# Side chains at a nanobody's interface with a DUF5071 protein

The target is a DUF5071 domain-containing protein from Bacteroidota.

Target sequence: MQPQLPKHKGDLEAIADLKNYSYEQVKPIVPELLTWLQDLNWPVAGPIALYLQSIAKHITDDIIAILRGQDEVWKYWLVLVFGTNATAPIDPKLLAEFKRIATQPTKAEIAEETQELALEVIKKTKT

Starting nanobody, numbered sequentially rather than by an antibody scheme: EVQLVESGGGLVQAGGSLRLSCVASGIILELMIMAWYRQPPGNERDWVATIGGDATKYADSVKGRFTVSRDNAKNTLYLQMNSLEPEDTATYYCWDTYRNIWGQGTLVTVSS

Every structure and outcome here is a model's prediction, and none comes from an experiment.

## The CDR loops around the target's Asn85 and Leu40

What happens when Y98N replaces an aromatic ring in CDR3 with a short amide? The result is a large predicted loss against the template, the best design so far, which for now is the starting nanobody. The binder's Tyr98 lies against the target's Gly46 and Leu50 and hydrogen-bonds to its Gln53 and Asn85, while the mutant cannot be placed reliably. Asparagine can form hydrogen bonds too, but it probably lacks the bulk to cover this helical surface.

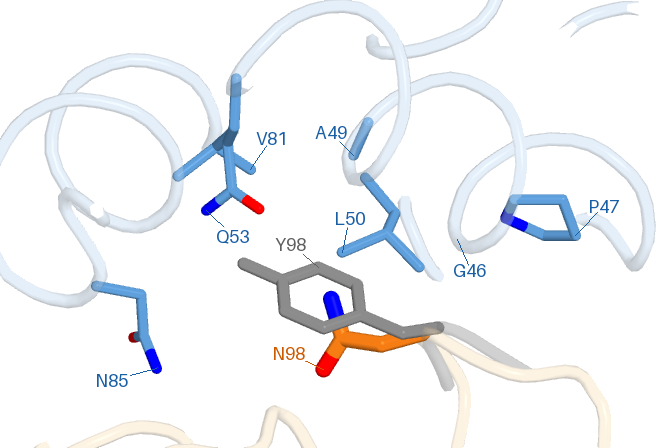
Y98N, with the old side chain gray, the new one orange, and target residues including Gly46, Leu50, Gln53 and Asn85 blue. Only one of the repeated predictions is pictured each time, with dashes for its possible hydrogen bonds; only those that persist from model to model count as bonds in the text.

How does L31Y, which puts a ring into CDR1, fare? It brings a predicted loss. The binder's Leu31 hydrogen-bonds through its backbone to the target's Asn85, and with tyrosine the docking becomes uncertain. Tyrosine has the same backbone atoms, so that bond alone does not explain the result.

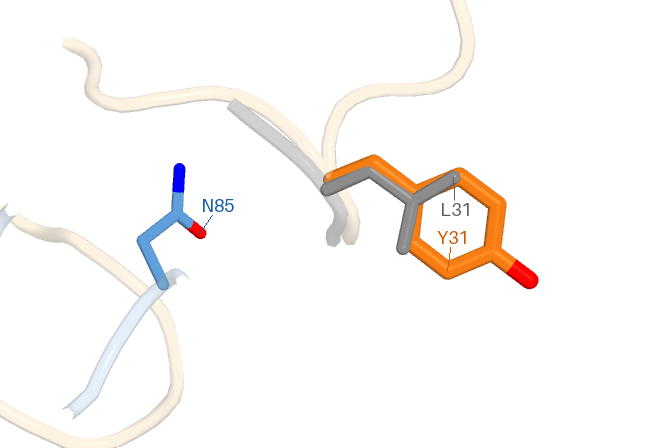
L31Y beside the target's Asn85.

And E30D, which shortens the neighboring acid by one carbon? The prediction is essentially unchanged, and the template stays. The binder's Glu30 only grazes the target's Asn85, and Asp30 has no lasting partner, so little seems to be at stake. Elsewhere, the binder's Lys57 comes away from the target's Trp77.

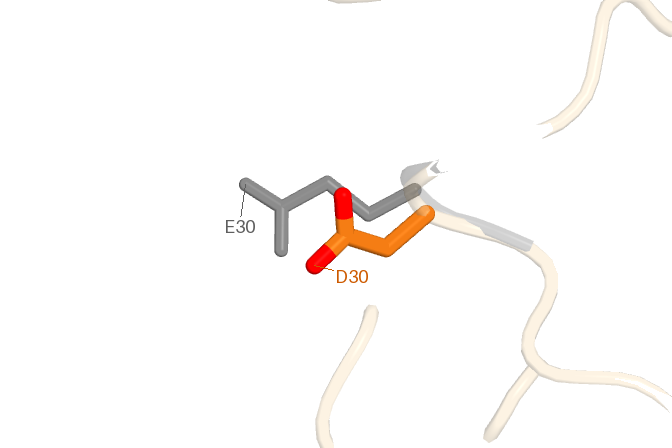
E30D, with no target residue near enough to be drawn.

What does T97P do in CDR3? It causes a large predicted loss. The binder's Thr97 rests on the target's Leu40, whereas the mutant finds no convincing position. Proline restricts the backbone and removes its amide hydrogen, which may distort the loop that presents the binder's Tyr98.

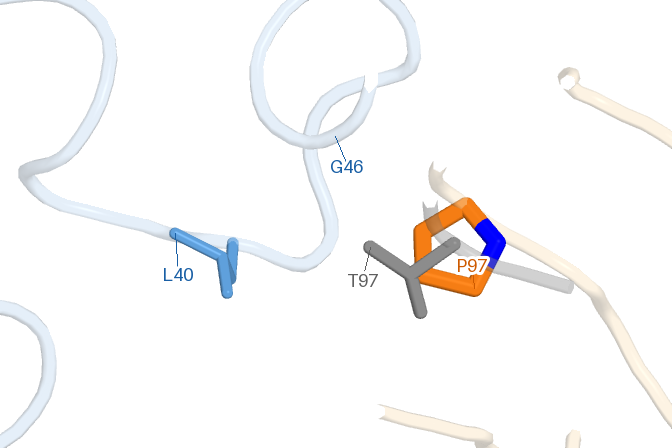
T97P with the target's Leu40 and Gly46.

Suppose A55S+N100D adds a hydroxyl to CDR2 and a charge to CDR3: what follows? A predicted loss. The binder's Ala55 brushes the target's Tyr76, Leu80, Thr84 and Leu117, while Ser55 brushes only its Thr87. The binder's Asn100 lightly touches the target's Leu12 and Pro43, and Asp100 holds no steady contact. The binder's Ile33, Tyr37 and Lys57 also stop resting on the target's Val81, Asn41 and Trp77, respectively. Added polarity may suit these largely nonpolar surroundings poorly, but neither mutation can be singled out.

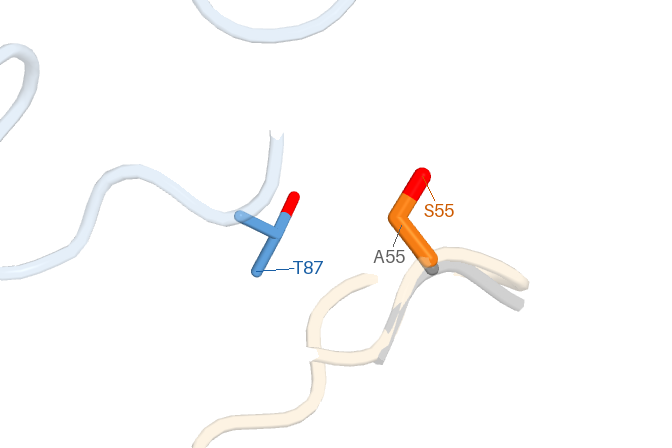
A55S near the target's Thr87, with the old binder laid onto the new pose.

What if the shorter acid returns with a change nearby, as E30D+M32T? This gives a large predicted gain and becomes the template. Both binder positions skim the target's Asn85 before and after, and the backbone hydrogen bond from the binder's Leu31 to that residue disappears, so the contacts do not explain the gain. Since E30D alone changes little, M32T appears to matter, either by itself or together with Asp30.

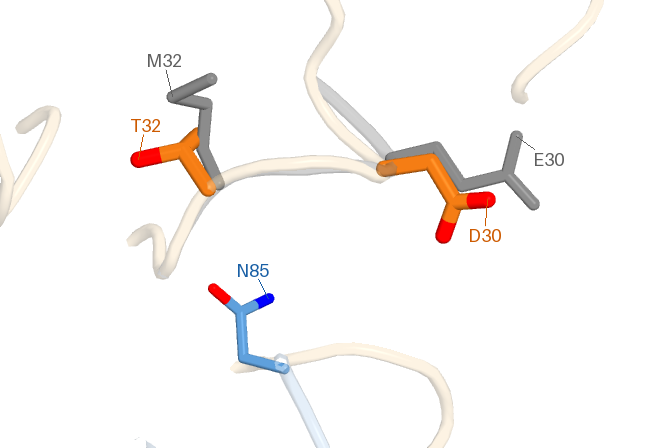
E30D+M32T beside the target's Asn85.

How does the new template take T97I? With a predicted gain, so Ile97 is carried forward. Both side chains sit against the target's Leu40, but isoleucine keeps threonine's branching while replacing its hydroxyl with hydrocarbon, plausibly a better match for leucine. The binder's Lys57 also gains a hydrogen bond to the backbone of the target's Glu112, and the binder's Tyr98 reaches the target's Ala49. In exchange, the binder's Ile33 and Lys57 leave the target's Leu40 and Trp77, respectively, and the binder's Tyr37 loses its bond to the backbone of the target's Asn41.

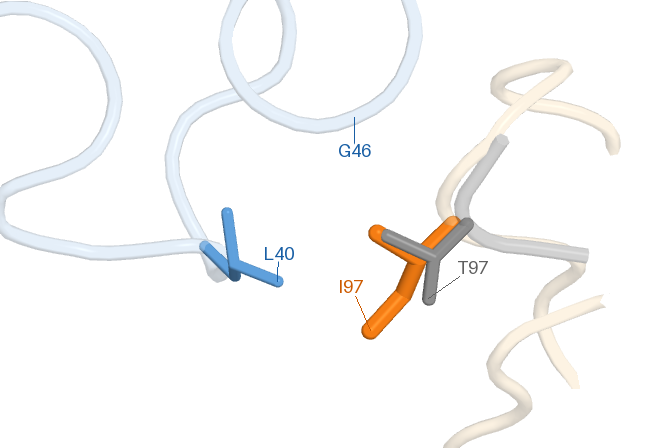
T97I with the target's Leu40 and Gly46.

## CDR2 and the aromatic positions of CDR3

What comes of giving a CDR2 glycine a side chain, with G53L? A large predicted loss. The binder's Gly53 just meets the target's Asn85, and the leucine mutant has no dependable docking arrangement. There may be too little room, or the loop may need a backbone shape that glycine adopts most easily.

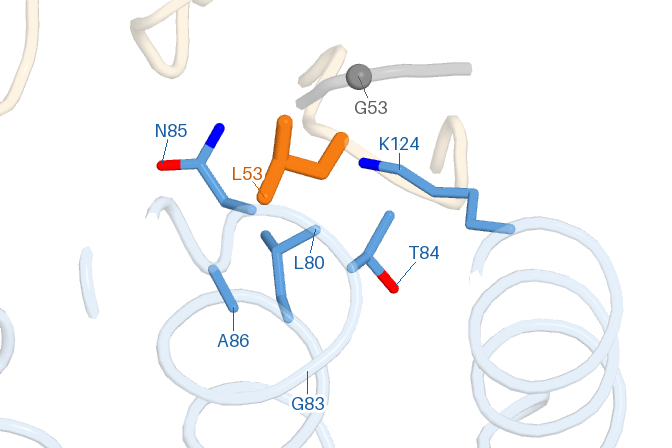
G53L laid onto the earlier design's pose, near target residues including Leu80, Thr84 and Asn85.

Where does the conservative pair K57R+Y98F land? About level with the template in the prediction, so it is not kept. The binder's Arg57 retains lysine's contact with the target's Tyr76 and salt bridge to its Glu112, though not the backbone hydrogen bond. The binder's Phe98 still covers the target's Gly46, Ala49 and Leu50 and leans on its Gln53, but tyrosine's hydrogen bonds are gone. This suggests that the ring matters more than the hydroxyl.

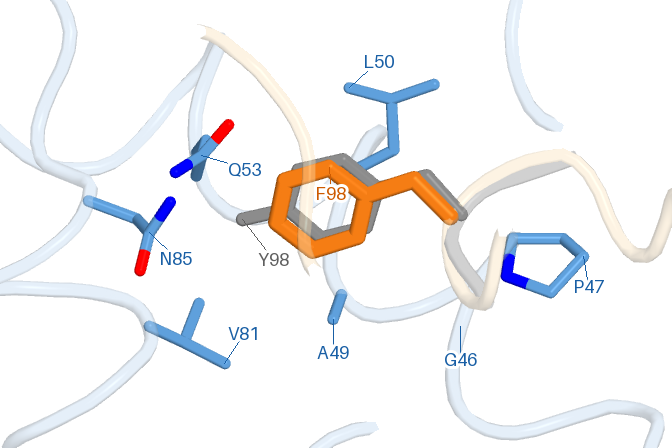
Y98F among target residues including Gly46, Ala49, Leu50 and Gln53.

What about D30T+W95Y, which removes a CDR1 charge and exchanges a CDR3 aromatic? The mutant shows a predicted loss. Binder position 30 stays in faint contact with the target's Asn85. The binder's Trp95 lies against the target's Asn41, whereas the smaller Tyr95 merely grazes its Pro43. That is the more visible change, but the pair does not reveal which mutation is responsible.

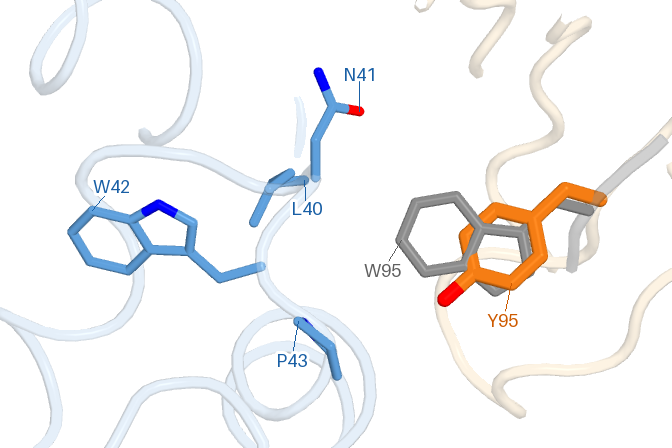
W95Y with the target's Leu40, Asn41, Trp42 and Pro43.

How does a flexible chain compare with the ring, in Y98M? There is no clear predicted gain or loss, and the template keeps tyrosine. The binder's Met98 holds on to the target's Ala49 and Leu50 without tyrosine's hydrogen bonds, so a long nonpolar side chain seems able to stand in. Meanwhile, the binder's Ile33 and Asn100 pick up the target's Val81 and Pro47, respectively, and the binder's Lys63 loses a salt bridge to the target's Glu113.

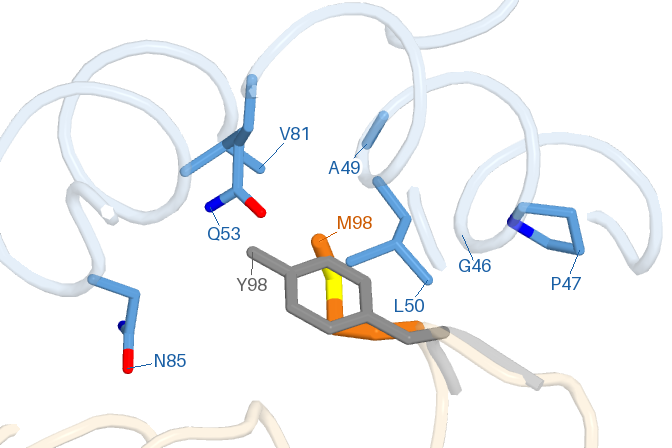
Y98M among target residues including Pro47, Ala49 and Leu50.

## Facing the target's helices and its Asn41 loop

What is the effect of I33S in CDR1? A large predicted loss follows. The binder's Ile33 nestles against the target's Leu80 and Asn85, and with serine no trustworthy complex emerges. A small polar side chain probably cannot replace the hydrocarbon that covers this leucine.

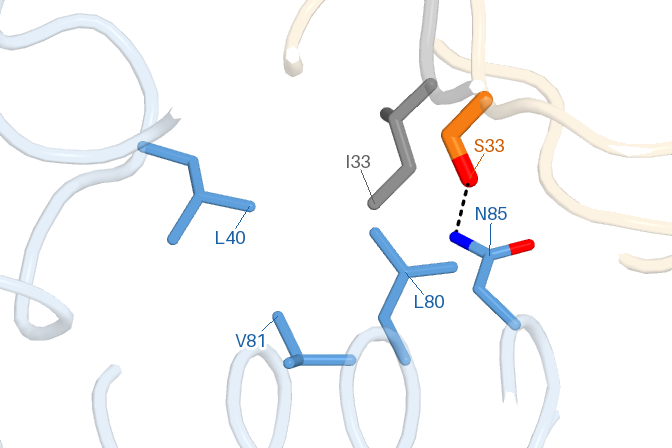
I33S with the target's Leu40, Leu80, Val81 and Asn85.

And if Y98G removes a CDR3 side chain altogether? The predicted loss is large. Where the binder's Tyr98 covers the helical patch, Gly98 only skims the target's Gly46, Pro47 and Leu50. The binder's Ile97 also leaves the target's Leu40, and the binder's Lys57 loses its backbone hydrogen bond. New contacts from the binder's Ile33 to the target's Leu40 and Val81, and from the binder's Lys57 to the target's Trp77, evidently do not compensate.

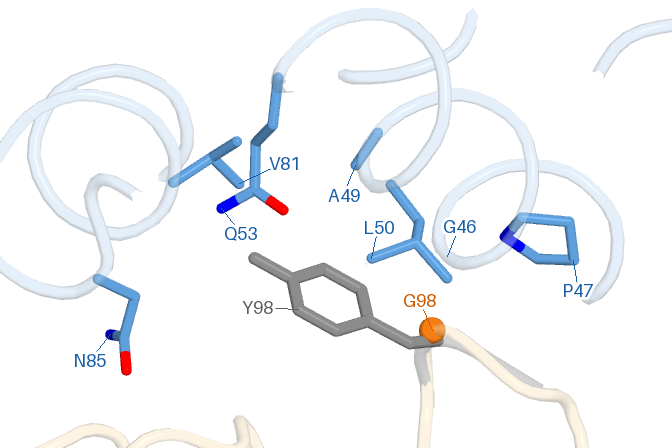
Y98G among target residues including Gly46, Pro47 and Leu50.

How does CDR2 respond to T50P+G52E? With a large predicted loss. In the template, the binder's Thr50 rests on the target's Trp77, and the binder's Gly52 lightly touches the target's Leu80 and Thr84. The mutant's placement is uncertain. Proline could disturb the strand, and glutamate could force bulk and charge against a leucine, but their effects cannot be separated.

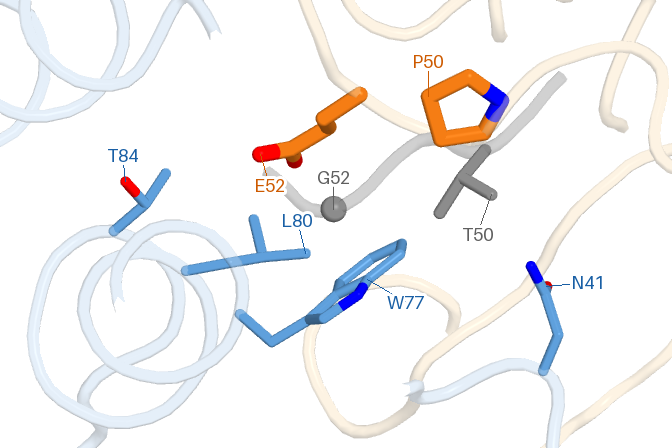
T50P+G52E laid onto the earlier design's pose, with the target's Asn41, Trp77, Leu80 and Thr84.

What does a polar side chain do at binder position 53, in G53Q? It produces a large predicted loss. Glycine's slight contact with the target's Asn85 goes, and glutamine finds no stable partner. Because leucine and glutamine both fare badly, size or backbone shape is a likelier cause than polarity.

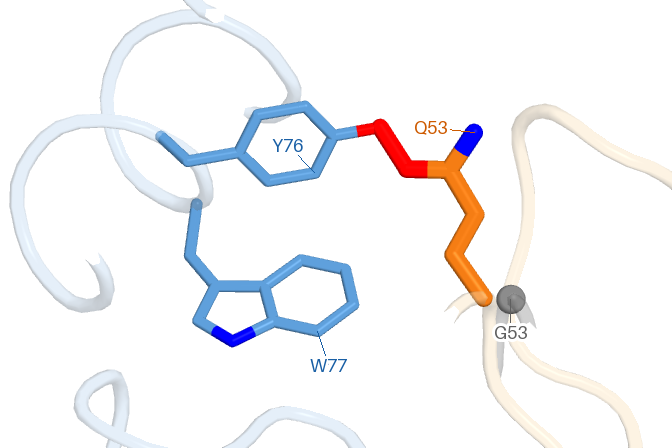
G53Q with the target's Tyr76 and Trp77, the old binder laid onto the new pose.

What happens when W95N trades tryptophan for a small amide? The prediction holds about steady, and the template is unchanged. The binder's Trp95 lies on the target's Asn41, while Asn95 makes no consistent contact. That packing therefore looks dispensable, and its removal alone is unlikely to explain the loss with D30T+W95Y.

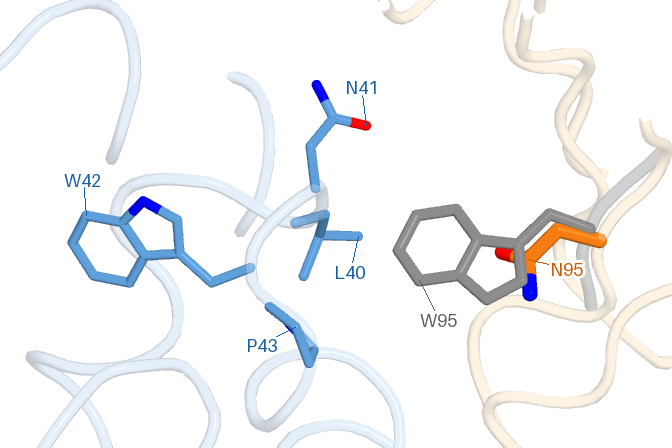
W95N with the target's Leu40, Asn41, Trp42 and Pro43.

How does K57R behave by itself? It yields neither a predicted gain nor a loss, so lysine stays. Arginine again keeps the contact with the target's Tyr76 and the salt bridge to its Glu112 while dropping the backbone hydrogen bond, and the binder's Ile33 slips off the target's Asn85. Either long, positive side chain appears to serve.

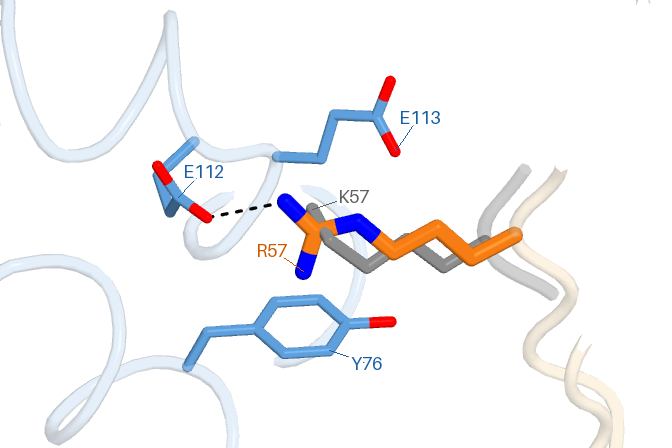
K57R with the target's Tyr76, Glu112 and Glu113.

What of Y98T, which offers a hydroxyl on a short branch? It ends in a large predicted loss. The binder's Thr98 scarcely reaches the target's Gly46, Pro47 and Leu50 and makes none of tyrosine's hydrogen bonds. The loss comes even though the binder's Ile33 gains the target's Leu40 and Val81, and the binder's Ala55 gains the target's Leu117. Nonpolar bulk seems to be what separates tyrosine, phenylalanine and methionine from asparagine, glycine and threonine.

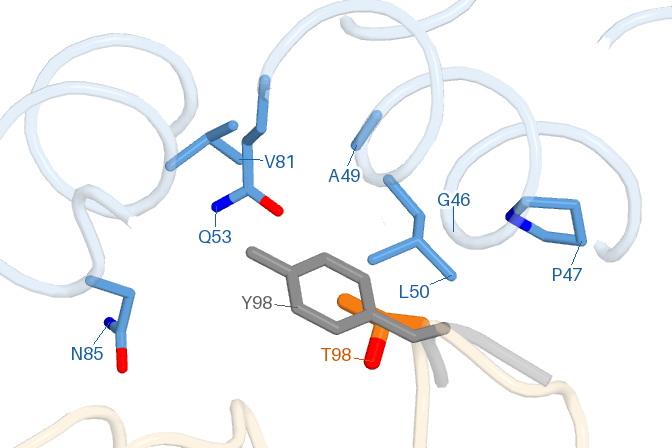
Y98T among target residues including Gly46, Pro47 and Leu50.

What does T50H, an imidazole ring in CDR2, bring? A predicted gain, and the mutant becomes the template. The binder's Thr50 rests only on the target's Trp77, whereas His50 lies against both Trp77 and its neighbor Tyr76 and hydrogen-bonds to the latter. A flat ring with polar nitrogens plausibly suits this aromatic pair. The binder's Lys57 also settles against the target's Glu113, while the binder's Ile33 parts from the target's Asn85.

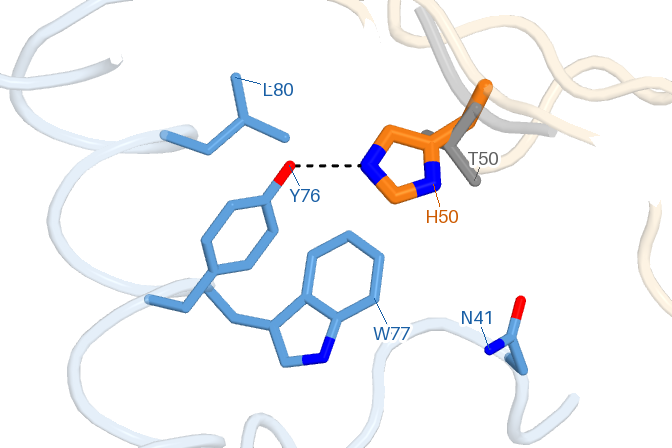
T50H with the target's Asn41, Tyr76, Trp77 and Leu80.

## The whole interface

The best design carries E30D+M32T+T50H+T97I. It represents a large predicted gain over the starting nanobody, and its interface is modelled with confidence.

Final sequence: EVQLVESGGGLVQAGGSLRLSCVASGIILDLTIMAWYRQPPGNERDWVAHIGGDATKYADSVKGRFTVSRDNAKNTLYLQMNSLEPEDTATYYCWDIYRNIWGQGTLVTVSS

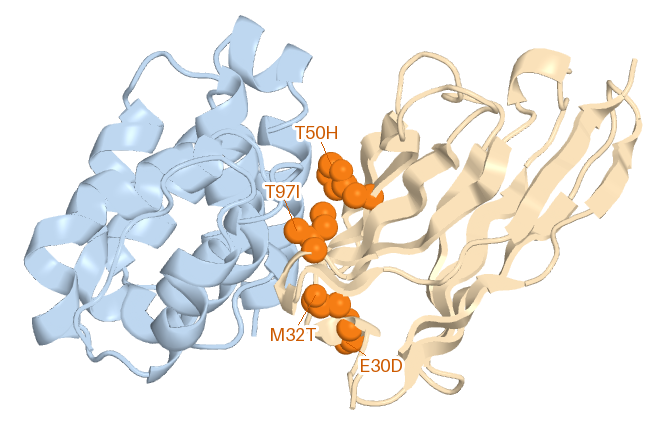
The final complex, with the target pale blue, the binder pale orange, and the side chains of E30D+M32T+T50H+T97I as orange spheres.

So what does this target want from a binder? In CDR3, the predictions favor a large, mostly nonpolar side chain at position 98, covering the target's Ala49 and Leu50. Tyrosine, phenylalanine and methionine all serve, so hydrogen bonding there appears optional. Isoleucine is favored at binder position 97, against the target's Leu40, and at position 33, against its Leu80.

In CDR2, they favor histidine at position 50, beside the target's Tyr76 and Trp77, and accept lysine or arginine at 57, opposite its Glu112. In the framework, the binder's Tyr37 hydrogen-bonds to the target's Asn41 and the binder's Lys63 pairs with the target's Glu113, though no mutant tests either. The CDR1 combination of Asp30 and Thr32 is strongly favored for reasons the contacts do not show, while the binder's Trp95 can give way to asparagine.

The predictions argue against small side chains at binder position 98, serine at 33, tyrosine at 31, proline at 97, and bulky replacements for Gly53. They also disfavor A55S+N100D, D30T+W95Y and T50P+G52E, although those verdicts apply only to each pair as a whole.